# Nanobody design against a DUF4160 domain-containing protein

Target, a DUF4160 domain-containing protein from Pseudomonadota (possibly a single domain of it): MVIVYREYGLSVAIFLNDHEPPHVHVFGDRHAKIGLAGADGRPYLISHYKMKRNDVRRAIAIVNEHQIFLLAKWRDFHG

Starting nanobody (VHH), numbered sequentially along the chain: QVQLQESGGGLVQAGESLRLSCAASGGTDGIYAMGWFRQAPGKEREFVASIRWRSGKTYAMDFVKGRFTISRDNSKNTLYLQMNSLKPEDTAVYYCAAVVNLSSGRPGDWDVYWGQGTQVTVSS

Predicted complex (target, then binder):
Amino acid sequence: MVIVYREYGLSVAIFLNDHEPPHVHVFGDRHAKIGLAGADGRPYLISHYKMKRNDVRRAIAIVNEHQIFLLAKWRDFHG
Amino acid sequence: QVQLQESGGGLVQAGESLRLSCAASGGTDGIYAMGWFRQAPGKEREFVASIRWRSGKTYAMDFVKGRFTISRDNSKNTLYLQMNSLKPEDTAVYYCAAVVNLSSGRPGDWDVYWGQGTQVTVSS
Repeated sequence: MVIVYREYGLSVAIFLNDHEPPHVHVFGDRHAKIGLAGADGRPYLISHYKMKRNDVRRAIAIVNEHQIFLLAKWRDFHG
Repeated sequence: QVQLQESGGGLVQAGESLRLSCAASGGTDGIYAMGWFRQAPGKEREFVASIRWRSGKTYAMDFVKGRFTISRDNSKNTLYLQMNSLKPEDTAVYYCAAVVNLSSGRPGDWDVYWGQGTQVTVSS
């Protein structure tokens, strides 16, 4: 995996051997998988493992704020 | 298909300013966000700043905060980057990018469109 962004103790990573749809992994104490663009164009939660509600909200907010950067990095790695 | 055309690059001295423009045409109704990236020789393309197209909310990397301002004109489908206090390390090809929802609207049906780039060279 490649960590492409960090904020407030959360790390955003792209897995090099991953597949569609475009998504990132956000790591803190626990982790979440977040889709980069849903049907309405917004990032969306795919899944998480025991992540607290506030941390899920923060992870989605970070991904939302950096969406175009993360989509561009996803395309750089996966074409 | 969205087409992006950058302009406004050039050769300037350190401390000077430039304003980059990016005109979007063709299929612009699906534009969700636009942004600026740059690539210096021998380096990876790096994110500079973006703007959510409908709301106007902006995001910029720390290395340009206070010096670069991203903005847009929705009526002209044009993205801008005002670049102040330019430094030699800002020398790069600057690319306009757009995130566009493809006609299906399904997850994974987003794509990023790129312009051809405009060269910015800052001499000391």

All structures and effects described here are model predictions, with no experimental testing behind them.

## 1. Ala33Thr

Under Ala33Thr, predicted affinity for the target goes up sharply. Ala33, in the binder's CDR1, rests against Ile68 of a target helix. Threonine keeps that contact and adds a hydrogen bond to the neighbouring target residue, Gln67. Carrying both a methyl and a hydroxyl, it seems well suited to a spot where nonpolar and polar side chains sit together. This variant becomes the current lead.

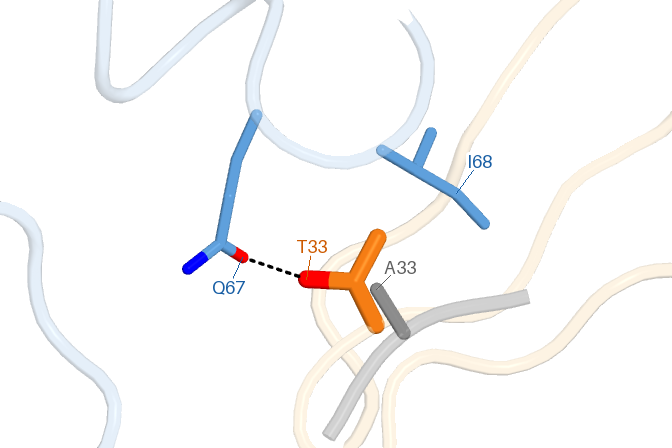
Ala33Thr beside target Gln67 and Ile68, with the old side chain in gray, the new one in orange and target residues in blue. Dashes in these pictures mark polar contacts in a single prediction; the text follows the consensus of the predictions, so the two can differ.

## 2. Tyr32Leu

Tyr32Leu is predicted to make a far worse binder than the current lead. Tyr32 of CDR1 lies against Gly41 and Arg42 in a target loop and against Gln67 on the helix. With leucine there, the model cannot place the nanobody reliably. Glycine leaves its backbone exposed, and a flat ring probably covers that surface better than a branched aliphatic group. The mutation is dropped.

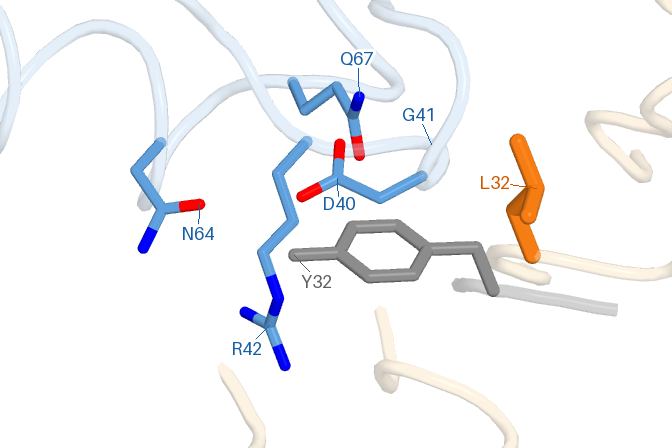
Tyr32Leu with target Gly41, Arg42, Asn64 and Gln67.

## 3. Ala97Leu

The sequence containing Ala97Leu is predicted to bind the target much more loosely. Ala97, at the base of CDR3, only grazes target Ile68, and the leucine variant has no dependable binding geometry. A light contact need not mean spare room: the larger side chain may crowd the helix or the binder's own residues. Alanine stays.

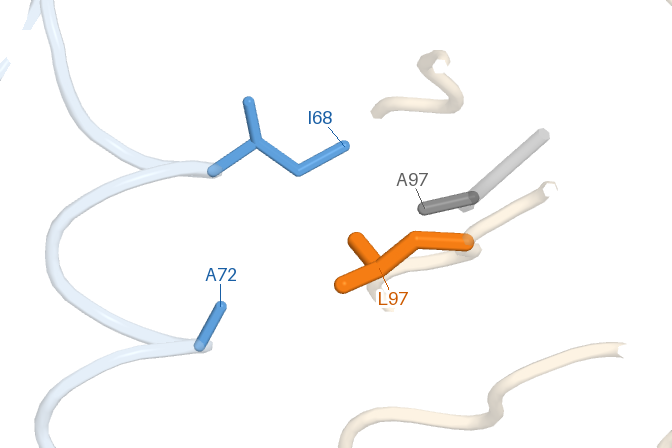
Ala97Leu near target Ile68 and Ala72.

## 4. Tyr32Gln

Under Tyr32Gln, predicted affinity falls steeply. Glutamine can form hydrogen bonds, but it lacks the broad face that the binder's tyrosine presents to target Gly41, Arg42 and Gln67, and no convincing complex emerges. Together with the leucine result, this suggests that ring shape matters more here than polarity or hydrophobicity alone. The current lead keeps Tyr32.

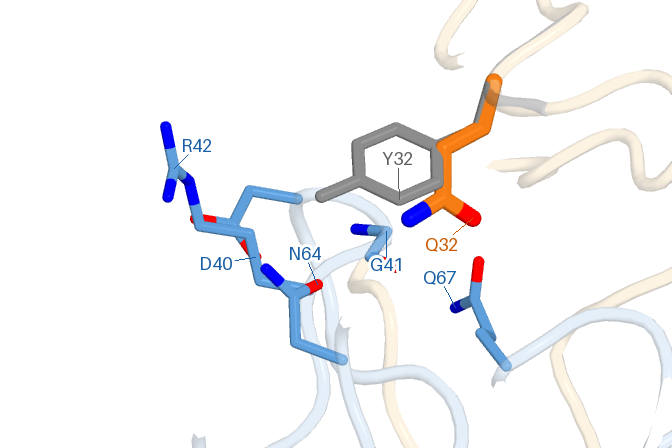
Tyr32Gln, overlaid on the earlier design's pose, with target Gly41, Arg42, Asn64 and Gln67.

## 5. Ser50Tyr, Tyr59Arg, Val99Ile and Val112Pro

Together, Ser50Tyr, Tyr59Arg, Val99Ile and Val112Pro give a worse predicted binder. In CDR2, Tyr50 leans on target Glu65, which serine hardly reached, and Arg59 adds a salt bridge to that same glutamate. In CDR3, Ile99 keeps valine's contacts with target Ile68 and Leu71, while position 112 trades target Leu71 for Arg75.

Elsewhere, the binder's Arg52 gains a hydrogen bond to target Gln67, but Thr33 loses its own, and Tyr32 no longer touches target Arg42 or Gln67. These CDR1 losses may outweigh the new salt bridge, though no single mutation can be blamed. None is carried forward.

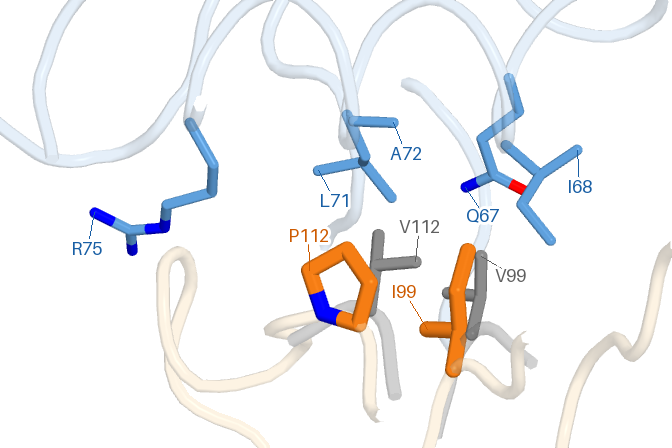
Val99Ile and Val112Pro with target Ile68, Leu71, Ala72 and Arg75.

## 6. Arg52Tyr

The sequence containing Arg52Tyr is expected to bind far more weakly. Arg52 of CDR2 hydrogen-bonds to both the side chain and the backbone of target Asn64. With tyrosine, the model finds no trustworthy arrangement of the two proteins. Tyrosine can also donate a hydrogen bond, but its hydroxyl sits at the end of a bulky, rigid ring and may be unable to meet the same partners. Arginine is retained.

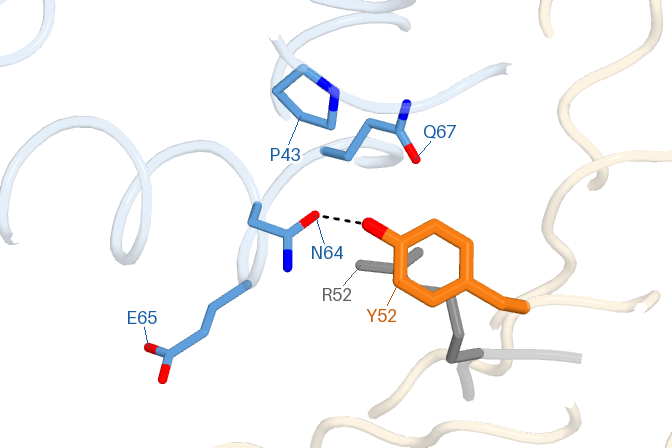
Arg52Tyr with target Pro43, Asn64, Glu65 and Gln67.

## 7. Ser50Lys

Under Ser50Lys, computed affinity drops a long way. The binder's Ser50 makes only glancing contact with target Glu65 and Ile68. Lysine could in principle pair with the glutamate, yet the variant's placement is too uncertain to show any such bond. One possibility is that its charge ends up partly buried beside the isoleucine, at a cost the pairing cannot repay. The current lead is unchanged.

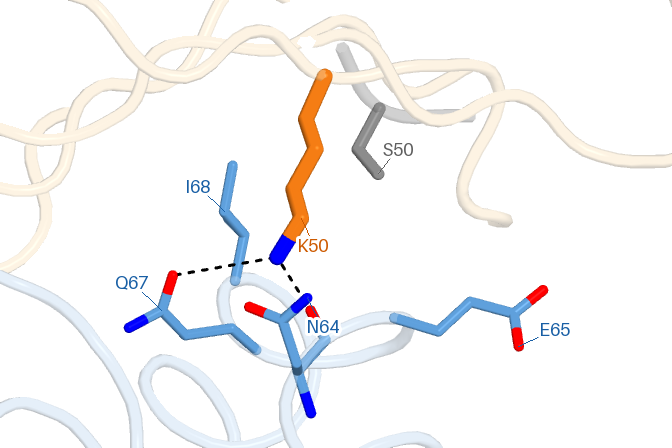
Ser50Lys with target Asn64, Glu65, Gln67 and Ile68.

## 8. Tyr32Thr, Tyr59Thr, Gly105Asp and Val112Ser

The combination of Tyr32Thr, Tyr59Thr, Gly105Asp and Val112Ser is predicted to be a much poorer binder. It removes the binder's rings from the target's Gly41 loop and from Glu65, makes the contact with target Leu71 polar, and puts a charge in CDR3 near target Ala39. No reliable complex results. Losing the ring at 32 could be enough, judging by the single mutations there, so little is learned about the other changes. All are discarded.

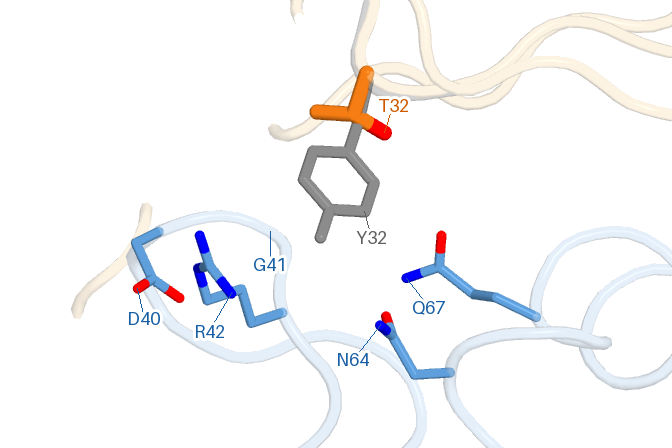
Tyr32Thr, overlaid on the earlier design's pose, with target Gly41, Arg42, Asn64 and Gln67.

## 9. Trp110His

The sequence containing Trp110His is predicted to bind more loosely. Trp110 of CDR3 lies along target Ala37, Asp40 and Gly41 and hydrogen-bonds to the backbone of Gly38, while its own backbone bonds to target Arg75.

Histidine instead touches target Pro22, Ala37 and Leu71 and bonds to the Ala37 backbone, as the binder's Gly108 now does too. The links to target Gly38, Asp40, Gly41 and Arg75 are gone. The smaller ring apparently cannot replace the indole's broad coverage of the loop, even with new hydrogen bonds. Tryptophan stays.

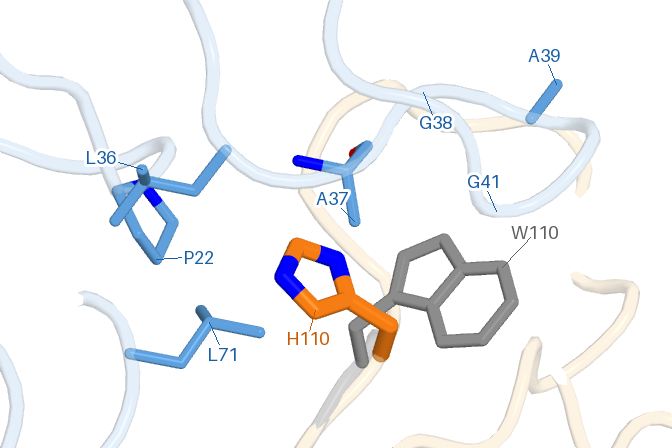
Trp110His with target Pro22, Ala37, Gly38, Gly41 and Leu71.

## 10. Tyr32Phe, Gly35Ala, Asn101Gly and Gly108Phe

Under Tyr32Phe, Gly35Ala, Asn101Gly and Gly108Phe, predicted affinity goes down sharply, and the binding mode is left unresolved. Position 32 keeps its ring, but the binder loses the Asn101 side chain, in a position that hydrogen-bonded to the backbone of target Ala39. Two binder glycines also gain side chains: Gly35 next to target Ile68, and Gly108 close to target Glu20, Pro21, Pro22 and Arg75. Crowding or the lost bond could be responsible. The set is not adopted.

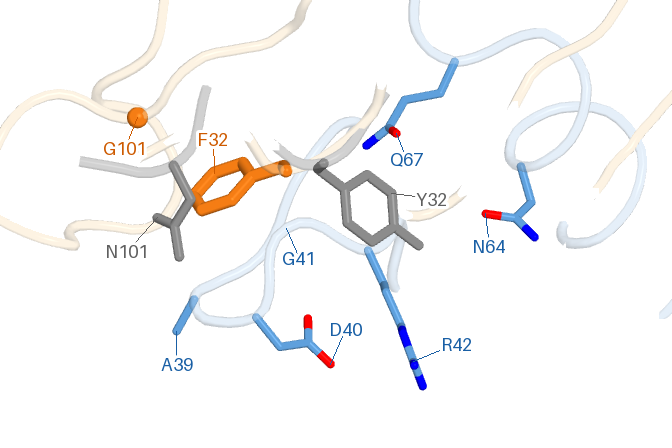
Tyr32Phe and Asn101Gly with target Ala39, Asp40, Gly41, Arg42 and Gln67.

## 11. Gly35Leu, Ser50Leu, Tyr59Leu and Asp111Ile

Gly35Leu, Ser50Leu, Tyr59Leu and Asp111Ile together make a far worse predicted binder. The leucines replace two small binder residues near target Ile68 and the ring against target Glu65. Isoleucine removes the salt bridge from CDR3 Asp111 to target Arg75. The model settles on no credible complex. Extra hydrophobic bulk presumably helps little where space is short or the partner is charged, although the individual effects cannot be separated. The current lead stands.

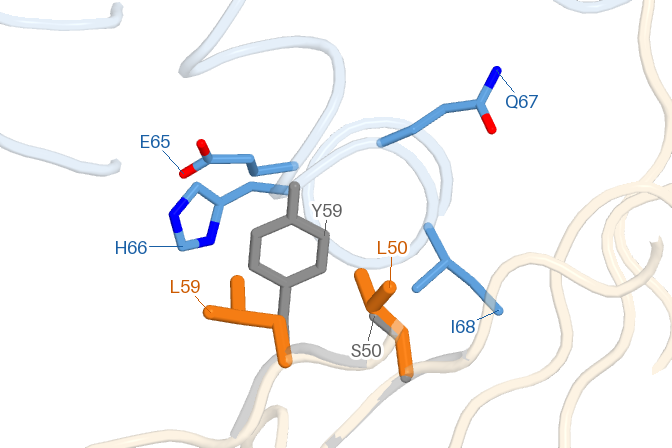
Tyr59Leu and Ser50Leu, overlaid on the earlier design's pose, with target Glu65, His66, Gln67 and Ile68.

## 12. Tyr32Arg, Gly35Trp, Pro107Ile and Trp110Glu

The sequence containing Tyr32Arg, Gly35Trp, Pro107Ile and Trp110Glu is expected to bind much less tightly. Both binder rings that meet target Gly41 become charged, with Arg32 near target Arg42 and Glu110 near target Asp40, so each could meet a like charge. Tryptophan adds great bulk beside target Ile68, and the proline touching target Pro21 is replaced. With no dependable structure for the variant, these remain possible causes only. Nothing is kept.

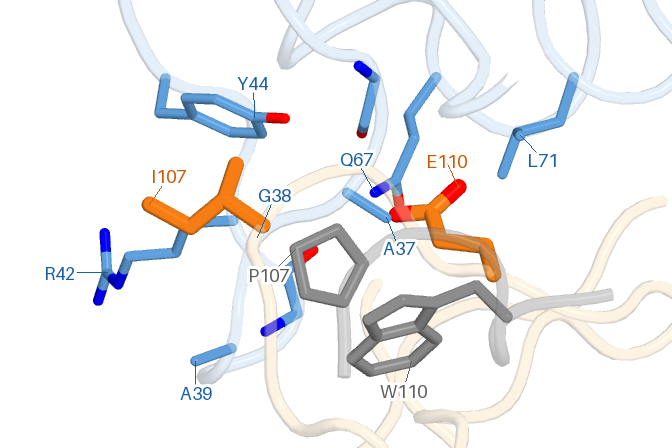
Trp110Glu and Pro107Ile, overlaid on the earlier design's pose, with target Ala37, Gly38, Gly41, Tyr44 and Leu71.

## 13. Tyr32Phe, Gly35Glu, Tyr59His and Gly105Ser

Under Tyr32Phe, Gly35Glu, Tyr59His and Gly105Ser, modelled affinity falls heavily, and the nanobody cannot be positioned with confidence. Binder positions 32 and 59 stay aromatic, and serine is a small addition near target Ala39. Glutamate at 35, however, puts a charge beside hydrophobic target Ile68. Every variant that replaces Gly35 has fared badly, which casts suspicion on that change, but it is never made alone. These mutations are left behind.

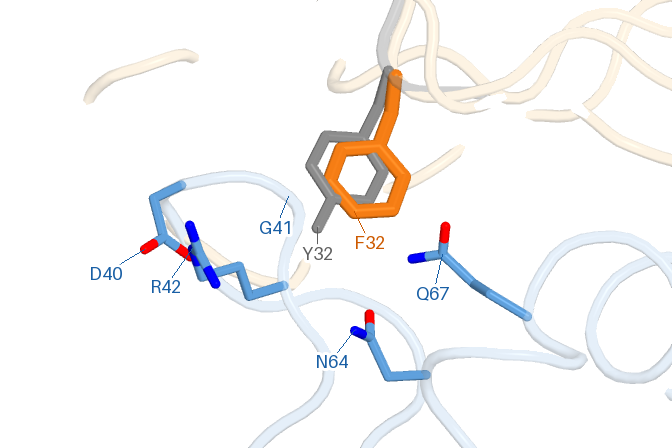
Tyr32Phe, overlaid on the earlier design's pose, with target Gly41, Arg42, Asn64 and Gln67.

## 14. Val99Trp

Val99Trp is predicted to give a much worse binder. The binder's Val99 sits against target Ile68 and Leu71, a nonpolar patch on the helix. Tryptophan is also hydrophobic, but it yields no well-defined complex, whereas the variant carrying isoleucine kept both contacts. The site probably accepts aliphatic chains and lacks room for a wide, rigid indole. Valine remains.

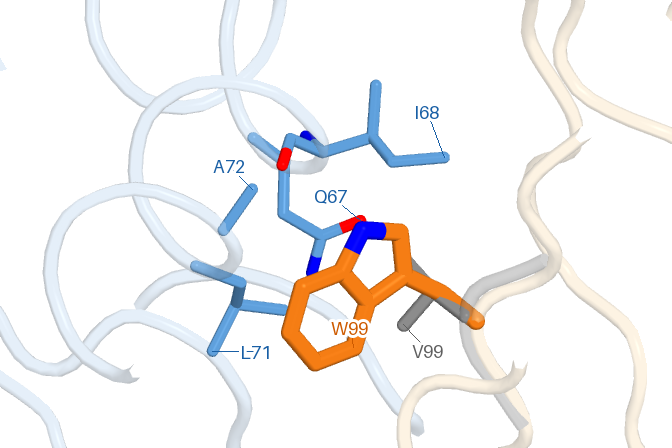
Val99Trp, overlaid on the earlier design's pose, with target Gln67, Ile68, Leu71 and Ala72.

## 15. Arg52His

The sequence containing Arg52His is predicted to bind the target far more tightly. Histidine keeps the hydrogen bond to the backbone of target Asn64 and rests against that residue, giving up arginine's bond to its side chain. Elsewhere, the binder's Trp110 gains a hydrogen bond to the backbone of target Ala39, and framework Phe47 loses contact with target Ile68.

A compact ring with polar nitrogens may fit where tyrosine does not, though the contacts only partly explain so large a gain. This variant becomes the current lead.

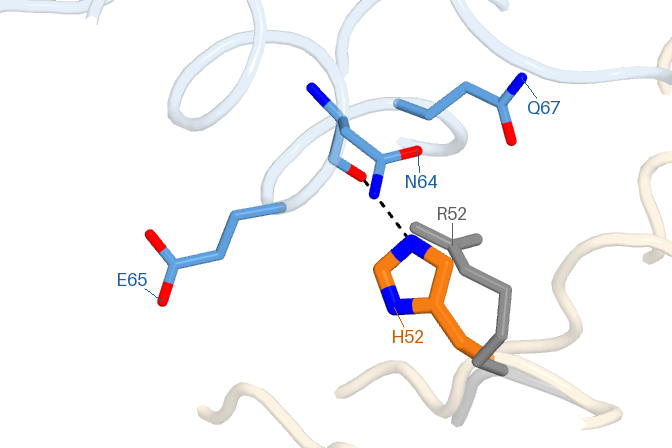
Arg52His with target Asn64, Glu65 and Gln67.

## 16. Tyr32Phe, His52Arg, Val99Met and Gly108Pro

Under Tyr32Phe, His52Arg, Val99Met and Gly108Pro, predicted affinity goes up. In the current lead, the binder's Tyr32 touches target Gly41, Arg42 and Gln67 and hydrogen-bonds to Asn64; phenylalanine keeps only Gly41. The restored Arg52 bonds to target Asn64 but sits near the like charge of target Arg42. Met99 covers target Gln67, Ile68 and Leu71, as valine did. Pro108 settles on target Ala39, which glycine only brushed, and may stiffen CDR3.

Elsewhere, the binder's Asp109 gains a salt bridge to target Arg75, Tyr59 hydrogen-bonds to target His66, and Phe47 regains target Ile68. Lost are the hydrogen bonds from Thr33 to target Gln67 and from Trp110 to target Ala39, along with Phe37's contact with target Ala72.

No one mutation can take the credit, but Phe32 is evidently tolerated in this setting. The whole set passes into the new current lead.

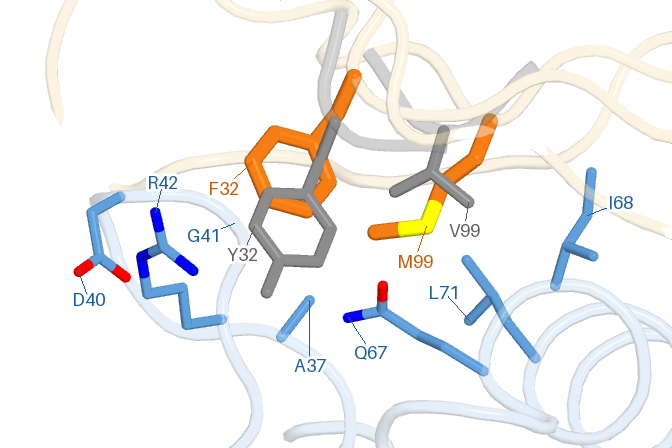
Tyr32Phe and Val99Met with target Gly41, Arg42, Gln67, Ile68 and Leu71.

## 17. Tyr59Gly, Ala97Pro, Trp110Arg and Asp111Glu

Combining Tyr59Gly, Ala97Pro, Trp110Arg and Asp111Glu makes a far weaker predicted binder, with no reliable docking position. Glycine strips away the binder's contacts with target Glu65 and His66, and proline may distort the base of CDR3 near target Ile68. Arginine replaces the indole on the target's Ala37 to Gly41 loop, while glutamate lengthens the acid paired with target Arg75. Losing two aromatic contacts is a plausible cause, though an unproven one. The current lead is retained.

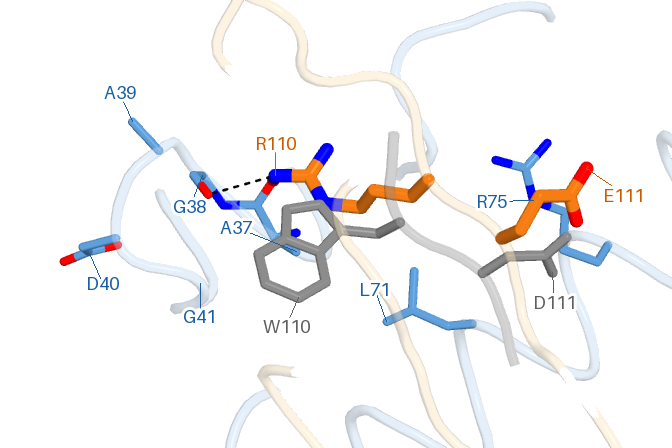
Trp110Arg and Asp111Glu with target Ala37, Gly38, Gly41, Leu71 and Arg75.

## 18. Arg52Phe

The sequence containing Arg52Phe is predicted to bind more loosely. Phenylalanine removes the like-charge pairing with target Arg42, but it also loses the hydrogen bond to target Asn64 and only skims Asn64 and Gln67. Across arginine, histidine, tyrosine and phenylalanine, the likeliest reading is that binder position 52 needs a polar group well placed to bond with Asn64, which neither six-membered ring supplies. Arg52 stays.

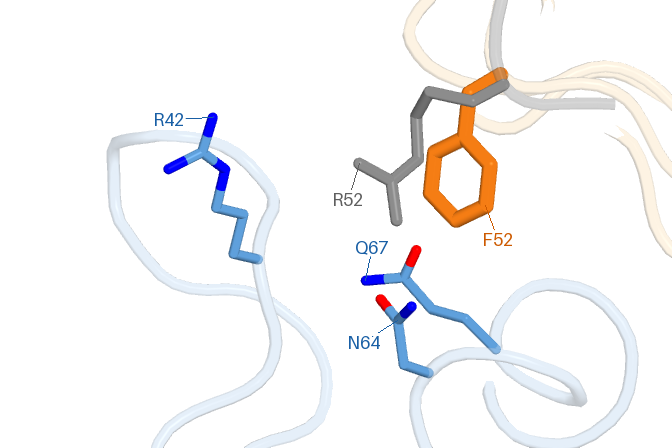
Arg52Phe with target Arg42, Asn64 and Gln67.

## 19. Pro107Arg

Under Pro107Arg, predicted affinity holds about steady. In the current lead, this CDR3 position makes no consistent contact with the target, and arginine creates none. The side chain probably faces solvent, where a charge is easily accommodated. With no clear gain, proline is kept.

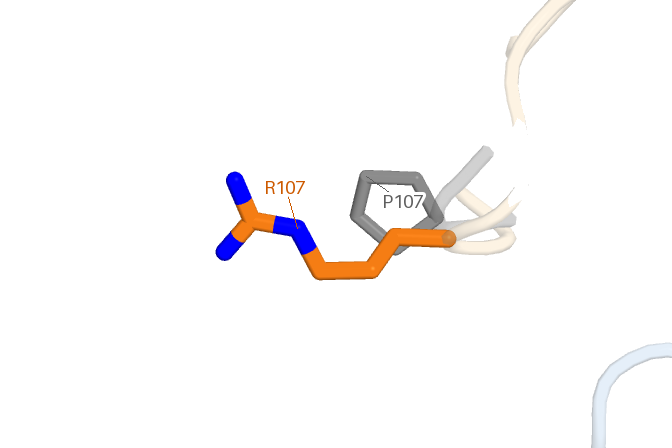
Pro107Arg, with no target residue close enough to be drawn.

## What the target wants from a binder

The best design overall is variant 16, which differs from the start by Tyr32Phe, Ala33Thr, Val99Met and Gly108Pro. It is predicted to bind far better than the starting nanobody, and its interface is modelled with confidence.

Final sequence: QVQLQESGGGLVQAGESLRLSCAASGGTDGIFTMGWFRQAPGKEREFVASIRWRSGKTYAMDFVKGRFTISRDNSKNTLYLQMNSLKPEDTAVYYCAAMVNLSSGRPPDWDVYWGQGTQVTVSS

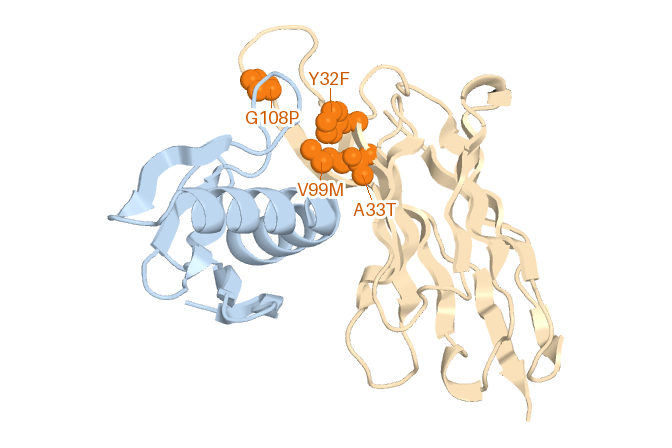
The final complex, with the target in pale blue, the binder in pale orange and side chains that differ from the start as orange spheres.

The predictions favor a close-fitting, largely hydrophobic surface over the target helix at Ile68, Phe69, Leu71 and Ala72. The binder supplies it through Thr33, Met99 and Val112 and through framework Phe37, Phe47 and Trp114, though the framework residues are never varied. Threonine is clearly preferred to alanine at 33, and position 99 appears to suit a medium-sized aliphatic chain.

On the target loop from Ala37 to Gly41, the predictions favor flat rings: tyrosine or phenylalanine at binder position 32 and tryptophan at 110, with Pro108 alongside. Position 52 does best with histidine or arginine bonding to target Asn64. Histidine wins the direct comparison but is never tried with the final set of mutations. The binder's Tyr59 covers target Glu65 and His66, and salt bridges complete the interface: binder Asp109 and Asp111 with target Arg75, binder Glu44 with target Lys73, and binder Arg45 with target Asp76.

The predictions disfavor non-aromatic residues at binder position 32, histidine at 110, tyrosine or phenylalanine at 52, lysine at 50, leucine at 97 and tryptophan at 99. Replacing Gly35 or Tyr59 also looks risky, although that evidence comes only from combined mutations.